Editing a minibinder against a bacterial acetyltransferase

The target is a bacterial acetyltransferase: MNIKPELDVTSDEHAAITALRNDAFPDHQVARSYYKQLPHMRALEYRDGRLVGYLGLDYRVMRVGESIFKVLGVIDFCVAKTHQGQGIGSAMLSELCEYSQRRDVDFIILISDLAKFYTDRGFRQIHAPSAWLRLHEHRNFGVAFEDLDDLLVKPISGKRWEPGYVDWLGYLF

Starting binder: NREARETARGFTEAAKAALEVIGKDRKKQKVFAKHAVKAIKKLKKKYKGDPEAQRILQDIKSYIMAVSGSGPNNEGIL

Backbone model:
Amino acid sequence: MNIKPELDVTSDEHAAITALRNDAFPDHQVARSYYKQLPHMRALEYRDGRLVGYLGLDYRVMRVGESIFKVLGVIDFCVAKTHQGQGIGSAMLSELCEYSQRRDVDFIILISDLAKFYTDRGFRQIHAPSAWLRLHEHRNFGVAFEDLDDLLVKPISGKRWEPGYVDWLGYLF
Amino acid sequence: NREARETARGFTEAAKAALEVIGKDRKKQKVFAKHAVKAIKKLKKKYKGDPEAQRILQDIKSYIMAVSGSGPNNEGIL
Repeated sequence: MNIKPELDVTSDEHAAITALRNDAFPDHQVARSYYKQLPHMRALEYRDGRLVGYLGLDYRVMRVGESIFKVLGVIDFCVAKTHQGQGIGSAMLSELCEYSQRRDVDFIILISDLAKFYTDRGFRQIHAPSAWLRLHEHRNFGVAFEDLDDLLVKPISGKRWEPGYVDWLGYLF
Repeated sequence: NREARETARGFTEAAKAALEVIGKDRKKQKVFAKHAVKAIKKLKKKYKGDPEAQRILQDIKSYIMAVSGSGPNNEGIL
């Protein structure tokens, strides 16, 4: 898995990411390589010269109750339909966890409907009142104040995610 | 085309009214968004030759998606 800064992503790589994302997310296709906002880094997984696995990374601070956490967000995690169910996603996630353990990361976080996949791999599902910026199609639709039940978190630094109000301090993935 | 624009505006008002009734129920918001996006896709195809109708339909799609928080996170498979 190749992890690279956003500014180092080539036009050919952006095109490959766009194609893979639109294959994996047929109900949320866009003519660009990101959905809401540019990530800070891209993780790319190839098989036989073809891009088959992708995730975006967003490194931010979040407030949970009175705690401040440095979190590594996983955005738009996908595997090509032809390569799904072969352990590619699990391998990419394992490598990301190893990458994070050598760095200043309290939790890896994401939003997903695939709760079992992630809870089988050391994530915990969080149900909490939350605040986030509503961002869609390069527009700001204000701040949401709602319960969120599809946040998944994996501890990295040994800090504990205690119950509390979750402020994203930014847009929701 | 007047029909296209009136249909797009009518859809917009109906969608906003539905979201107001749903309120902060995230499950209902996401179910509505899924159905609304499919309906918008059909309307965009039907009125392909009317740029104003396309803009109106895109605007309500963006509003629905922003309110519901629907996106790639709701369909990814690994």

Every structure here is computed, and every binding outcome is inferred from those structures rather than measured.

1. This variant models binder Gln58 to Ile in helix 3, with Asn74 to Leu and Leu78 to Val in the tail loop, and it appears to impair predicted binding. Leu74 trades a hydrogen bond to target Asp113 for packing. Val78 still touches target Phe77, Cys78 and Phe117 but loses the backbone bond to Gly85. Ile58 makes no steady contact. The lost bonds may explain the drop, and the start remains the running best.

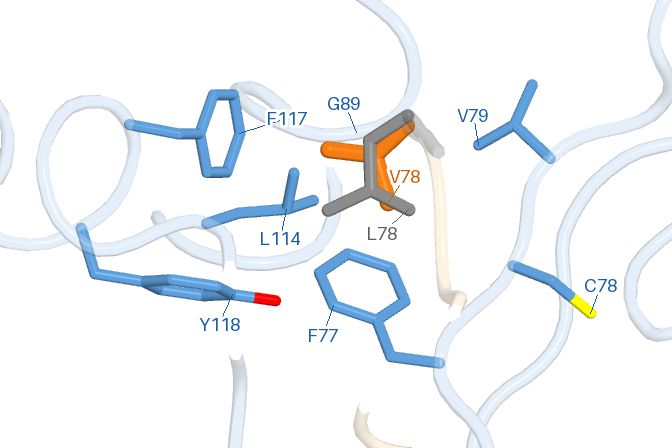
Binder Leu78 to Val near target Phe77, Cys78 and Phe117, with the old side chain gray, the new one orange and target residues blue. Dashes in these pictures mark polar contacts in a single prediction; a bond that most other predictions lack is treated as absent in the text.

2. Think of Asp59 to Leu and Ala66 to Arg in helix 3, plus Asn73 to Asp in the tail, as a large downgrade to predicted binding. The original residues meet target Arg139, Phe141, and Ile111 and Phe173, respectively. The variant cannot be placed reliably on the target, so its contacts offer no explanation.

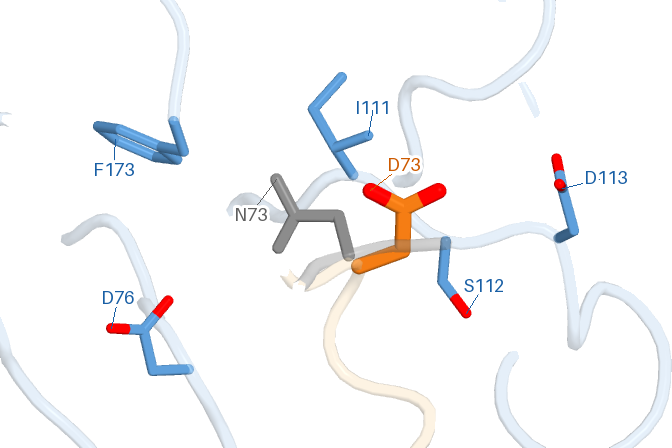
Binder Asn73 to Asp near target Asp76, Ile111, Asp113 and Phe173.

3. Once Lys30 to Arg is in helix 2, affinity is predicted to be higher. Lysine forms a salt bridge with target Asp150, while arginine reaches both Asp150 and Asp113. Its broad guanidinium group probably suits this acidic patch because it can span neighboring carboxylates. This becomes the running best.

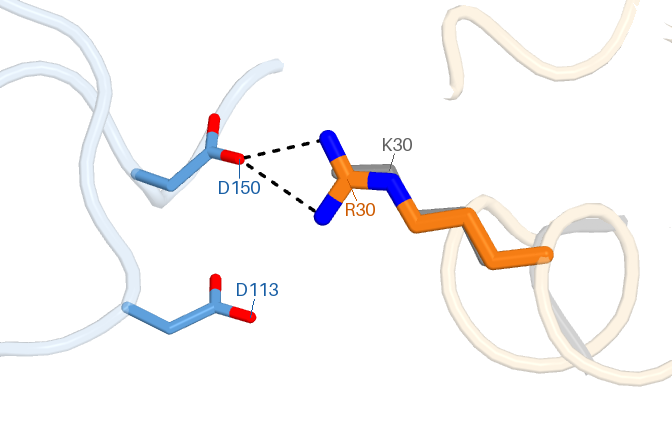
Binder Lys30 to Arg with target Asp113 and Asp150.

4. According to the prediction, the tail edits Asn74 to Arg, Glu75 to His and Gly76 to Ile make the binder much worse at holding the target. Glu75 lies along the target loop from Phe25 to His28, and His75 gives up that hold. Arg74 pairs with target Asp150 while binder Arg26 and Arg30 each lose a salt bridge, which suggests competition for the acidic patch. New packing by Ile76 against target Ala24, Phe25 and Cys78 does not rescue the variant.

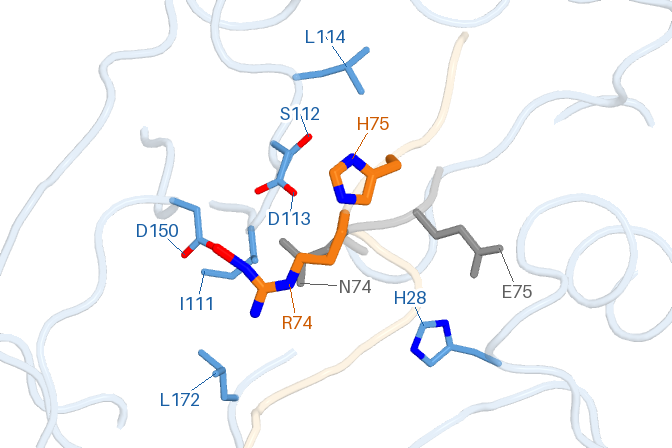
Binder Glu75 to His and Asn74 to Arg near target His28, Asp113 and Asp150.

5. Modeled here are Gln29 to Arg in helix 2, Met65 to Lys in helix 3 and Asn73 to Gly, which together appear to weaken binding. Arg29 gains a salt bridge to target Glu146, and Lys65 keeps the contact with target His136. Gly73, however, loses the hydrogen bonds to the backbone of target Asp76 and Phe173 and only grazes Ile111. Removing that side chain plausibly loosens the tail.

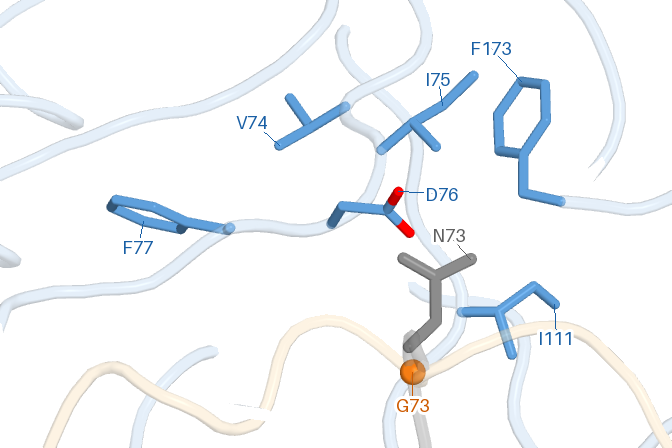
Binder Asn73 to Gly near target Asp76, Ile111 and Phe173.

6. Count Ala66 to Glu, Asn74 to Leu and Leu78 to Ala as a major downgrade to modeled binding. No dependable binding pose emerges. In the running best, Asn74 hydrogen-bonds to target Asp113 and Asp150, and Leu78 nestles against target Phe77, Cys78, Leu114 and Phe117. Losing that polar group or that hydrophobic bulk could hurt, as could placing a charge beside target Phe141.

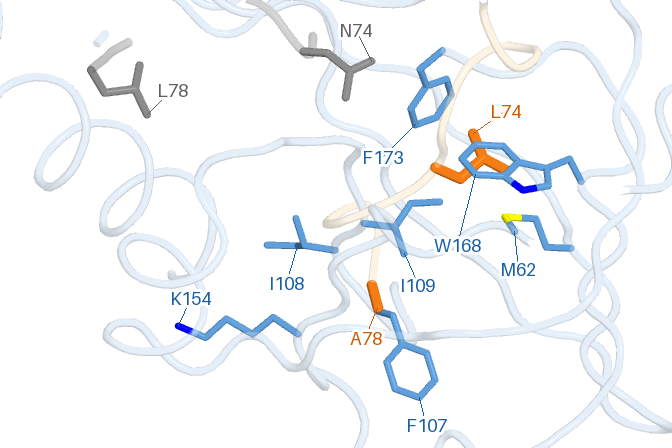
Binder Leu78 to Ala and Asn74 to Leu, overlaid on the earlier design's pose, with target Phe107, Ile109, Trp168 and Phe173.

7. With Pro72 to His, Ile77 to Leu and Leu78 to Ser in the tail, expected affinity is far lower. The pose shifts, and His72 lacks proline's contact with target Phe25. Ser78 keeps the backbone bond to target Gly85 but sheds the hydrophobic packing. Leu77 leaves target Gln84 for Phe77, Cys78, Phe117 and Tyr118, apparently filling in for the missing leucine without making up the loss.

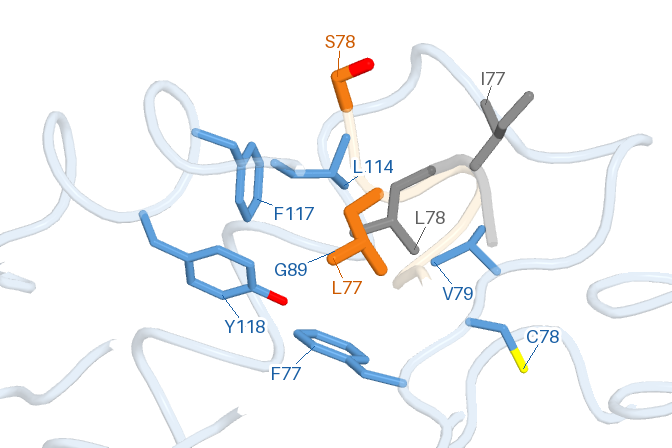
Binder Leu78 to Ser and Ile77 to Leu near target Phe77, Phe117 and Tyr118, with the old binder overlaid on the new pose.

8. The prediction says that Gly71 to Lys, alone in the tail, leaves the binder much worse at holding the target. The backbone bond to target His28 gives way to packing against Ile111 and Phe173. Binder Asn73 already uses that spot, and it loses its Ile111 contact and its bonds to the target backbone. The two side chains seem to compete for space.

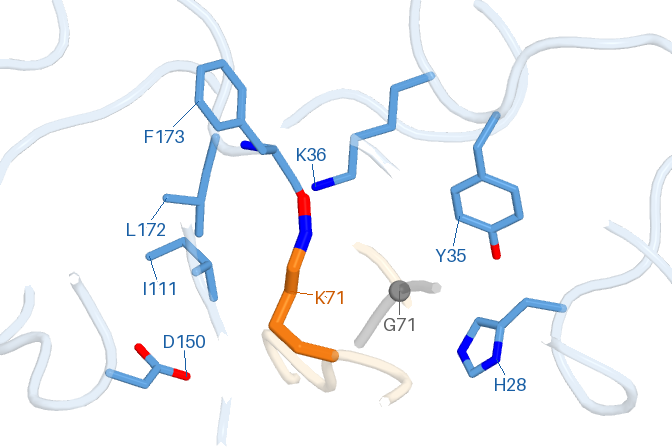
Binder Gly71 to Lys near target His28, Ile111 and Phe173.

9. Here the model carries Arg30 to Lys, Ala66 to Gln and Glu75 to Arg, and predicted binding suffers. Returning to Lys30 gives up the bridge to target Asp113, undoing the earlier gain. Arg75 leaves the target's Phe25 to His28 loop for Phe77 and Leu114, and binder Asn73 changes partners. Gln66 keeps target Phe141 and adds a backbone bond to Arg134, so it is the least obvious suspect.

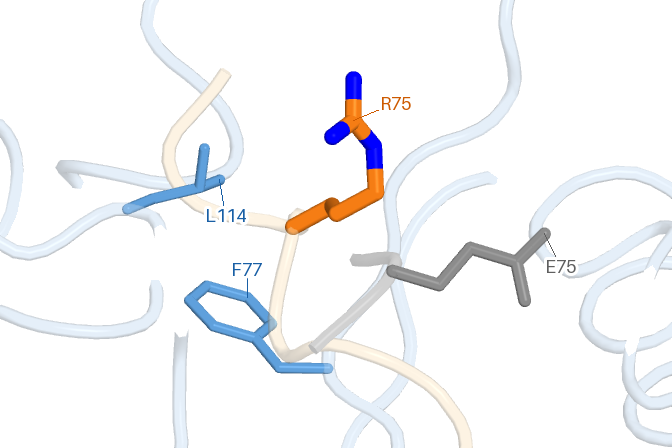
Binder Glu75 to Arg near target Phe77 and Leu114, with the old binder overlaid on the new pose.

10. Think of Gly69 to Asp, early in the tail, as a downgrade to predicted binding. Glycine has no steady contact, whereas aspartate hydrogen-bonds to target Trp132, touches Leu172 and forms a salt bridge with Arg134. It also sits near the negative charge of target Glu146, and binder Asn73 again loses its usual anchoring. Those costs may outweigh the new contacts.

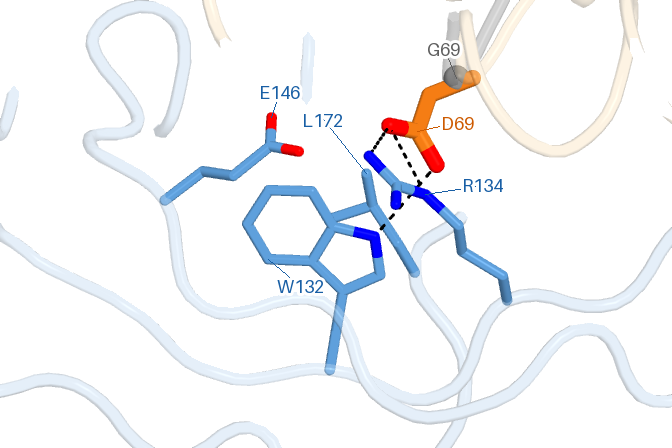
Binder Gly69 to Asp with target Trp132, Arg134, Glu146 and Leu172.

11. Once Ala66 to Met, Asn73 to Tyr and Glu75 to Ser are in the sequence, computed affinity falls sharply. The model finds no convincing placement, so the cause is uncertain. Tyrosine may be too bulky for the site by target Ile111, and serine may be too short to keep the bonds to target Asp27 and His28.

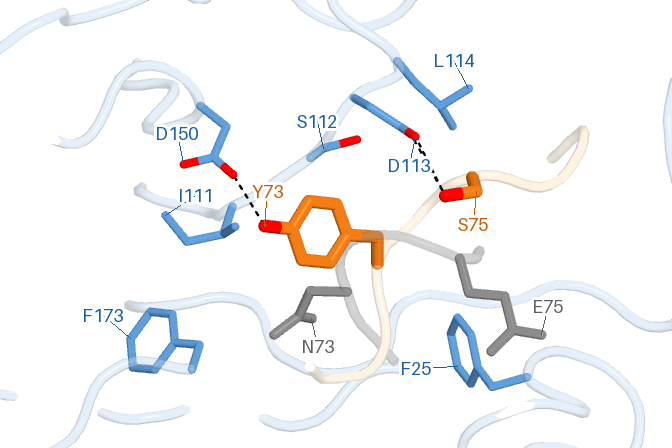
Binder Asn73 to Tyr and Glu75 to Ser near target Phe25, Ile111 and Phe173.

12. According to the prediction, Asn73 to Arg makes the binder neither clearly better nor worse at holding the target. Arginine exchanges the contacts with target Asp76, Ile111 and Phe173 for salt bridges to Asp113 and Asp150. Binder Asn74 gives up those two acids and bonds to the backbone of target Asp76 and Phe77 instead. The trade looks about even, and the running best keeps Asn73.

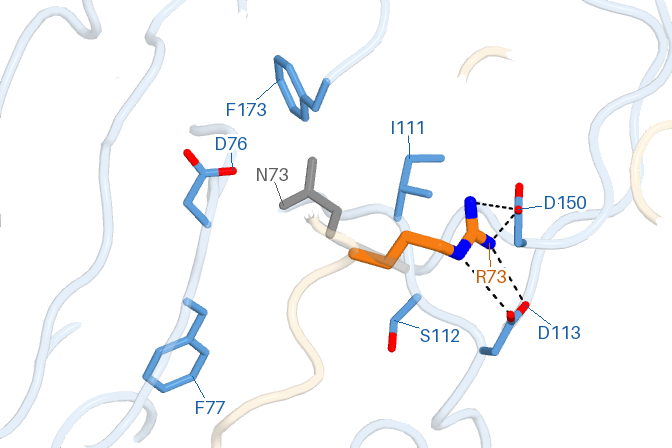
Binder Asn73 to Arg near target Ser112, Asp113 and Asp150.

13. This model combines Gln29 to Lys, Gln58 to Glu and Asn73 to Arg, and it appears to enhance predicted binding. Arg73 bridges the acidic patch as before. Where glutamine only brushes target Glu146, Lys29 forms a salt bridge, despite target Arg134 nearby. Glu58 has no steady partner. Since Arg73 alone is about neutral, the gain probably needs one or both of the other edits. All three join the running best.

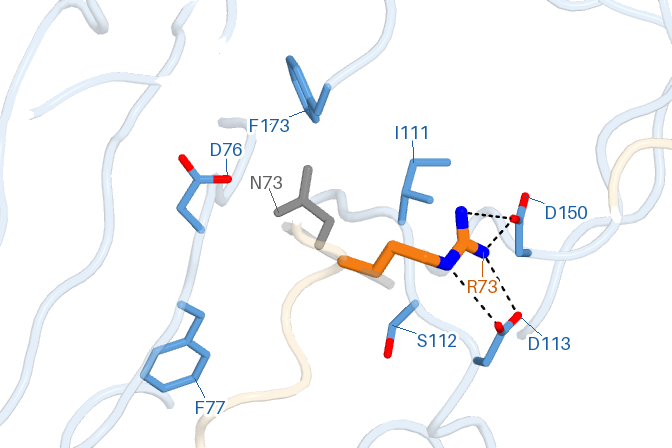
Binder Asn73 to Arg near target Phe77, Ile111, Asp113 and Asp150.

14. Take Arg55 to Glu in helix 3, with Gly69 to Asp and Gly71 to Lys, as an upgrade to predicted binding. Asp69 engages target Trp132, Arg134 and Leu172, while Lys71 lies against target Ile111 and Phe173 and bonds to His28 through its own backbone. Each glycine edit hurts alone, where it dislodges binder Asn73. With Arg73 facing the acidic patch, that conflict is plausibly gone. Position 55 has no steady contact before or after, though its charge reversal could contribute. All three edits are carried forward.

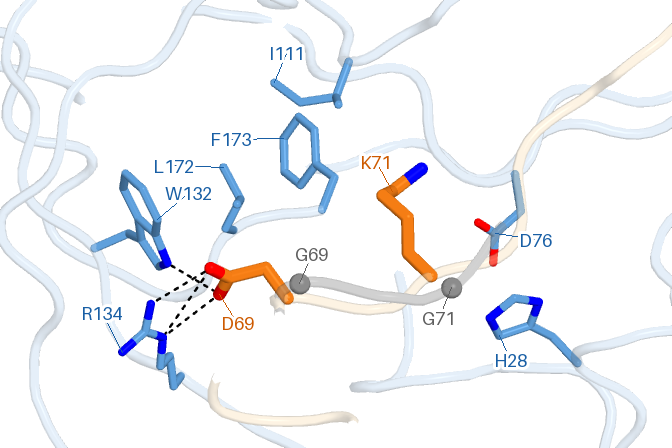
Binder Gly71 to Lys and Gly69 to Asp with target His28, Ile111, Trp132, Arg134 and Phe173.

15. With Lys29 to Leu in helix 2, affinity is predicted to be lower. Leucine loses the salt bridge to target Glu146 and finds no steady contact. Binder Arg26 moves over to Glu146 and abandons target Asp150. This suggests that a positive charge at position 29 both holds Glu146 and frees Arg26 for the acidic patch, so Lys29 stays.

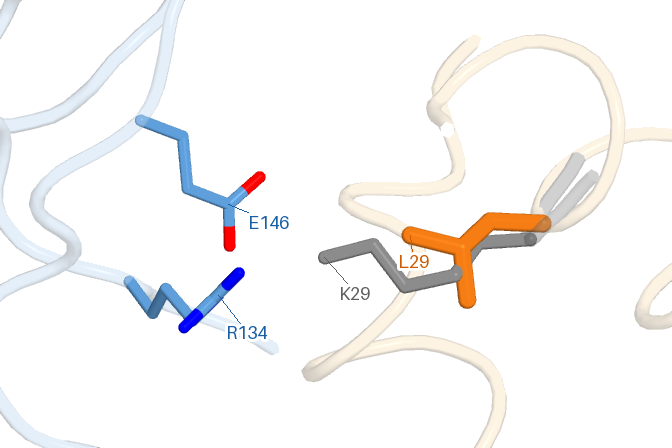
Binder Lys29 to Leu with target Arg134 and Glu146.

The overall best is variant 14, predicted to bind far better than the start. It carries Gln29 to Lys, Lys30 to Arg, Arg55 to Glu, Gln58 to Glu, Gly69 to Asp, Gly71 to Lys and Asn73 to Arg.

Final binder: NREARETARGFTEAAKAALEVIGKDRKKKRVFAKHAVKAIKKLKKKYKGDPEAQEILEDIKSYIMAVSDSKPRNEGIL

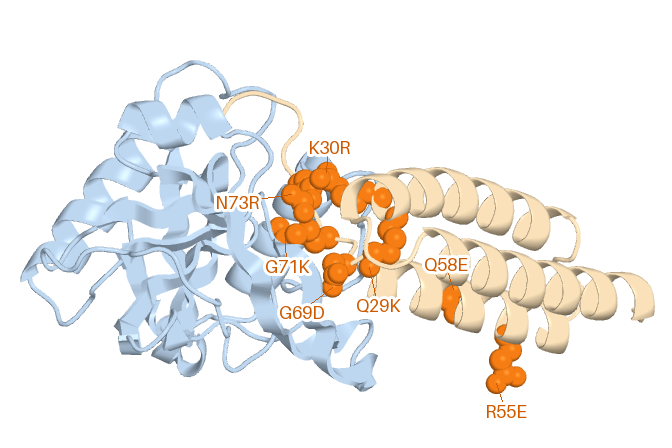
The final complex, with the target pale blue, the binder pale orange and the side chains that differ from the start as orange spheres.

The predictions favor positive binder side chains facing the target's acids: arginines at 26, 30 and 73 for the patch of Asp113, Asp149 and Asp150, and lysine at 29 for Glu146. In helix 3, the best design keeps Tyr63 and Ala66 against target Phe141, and Met65 against target His136.

In the tail, they favor Pro72 against target Phe25, His28 and Tyr35, and a full-sized hydrophobic residue, Leu78, against target Phe77 and Phe117. Binder Asp69 and Lys71 are favored together alongside Arg73 and Glu55, but disfavored singly beside Asn73.

The predictions argue against shrinking binder Leu78, replacing Ala66, Asn74 or Glu75, or putting Gly, Asp or Tyr at 73, although all of those edits come bundled with others. The clearer warnings are against removing the charge at 29 and adding contacts that push a neighboring binder residue off its own.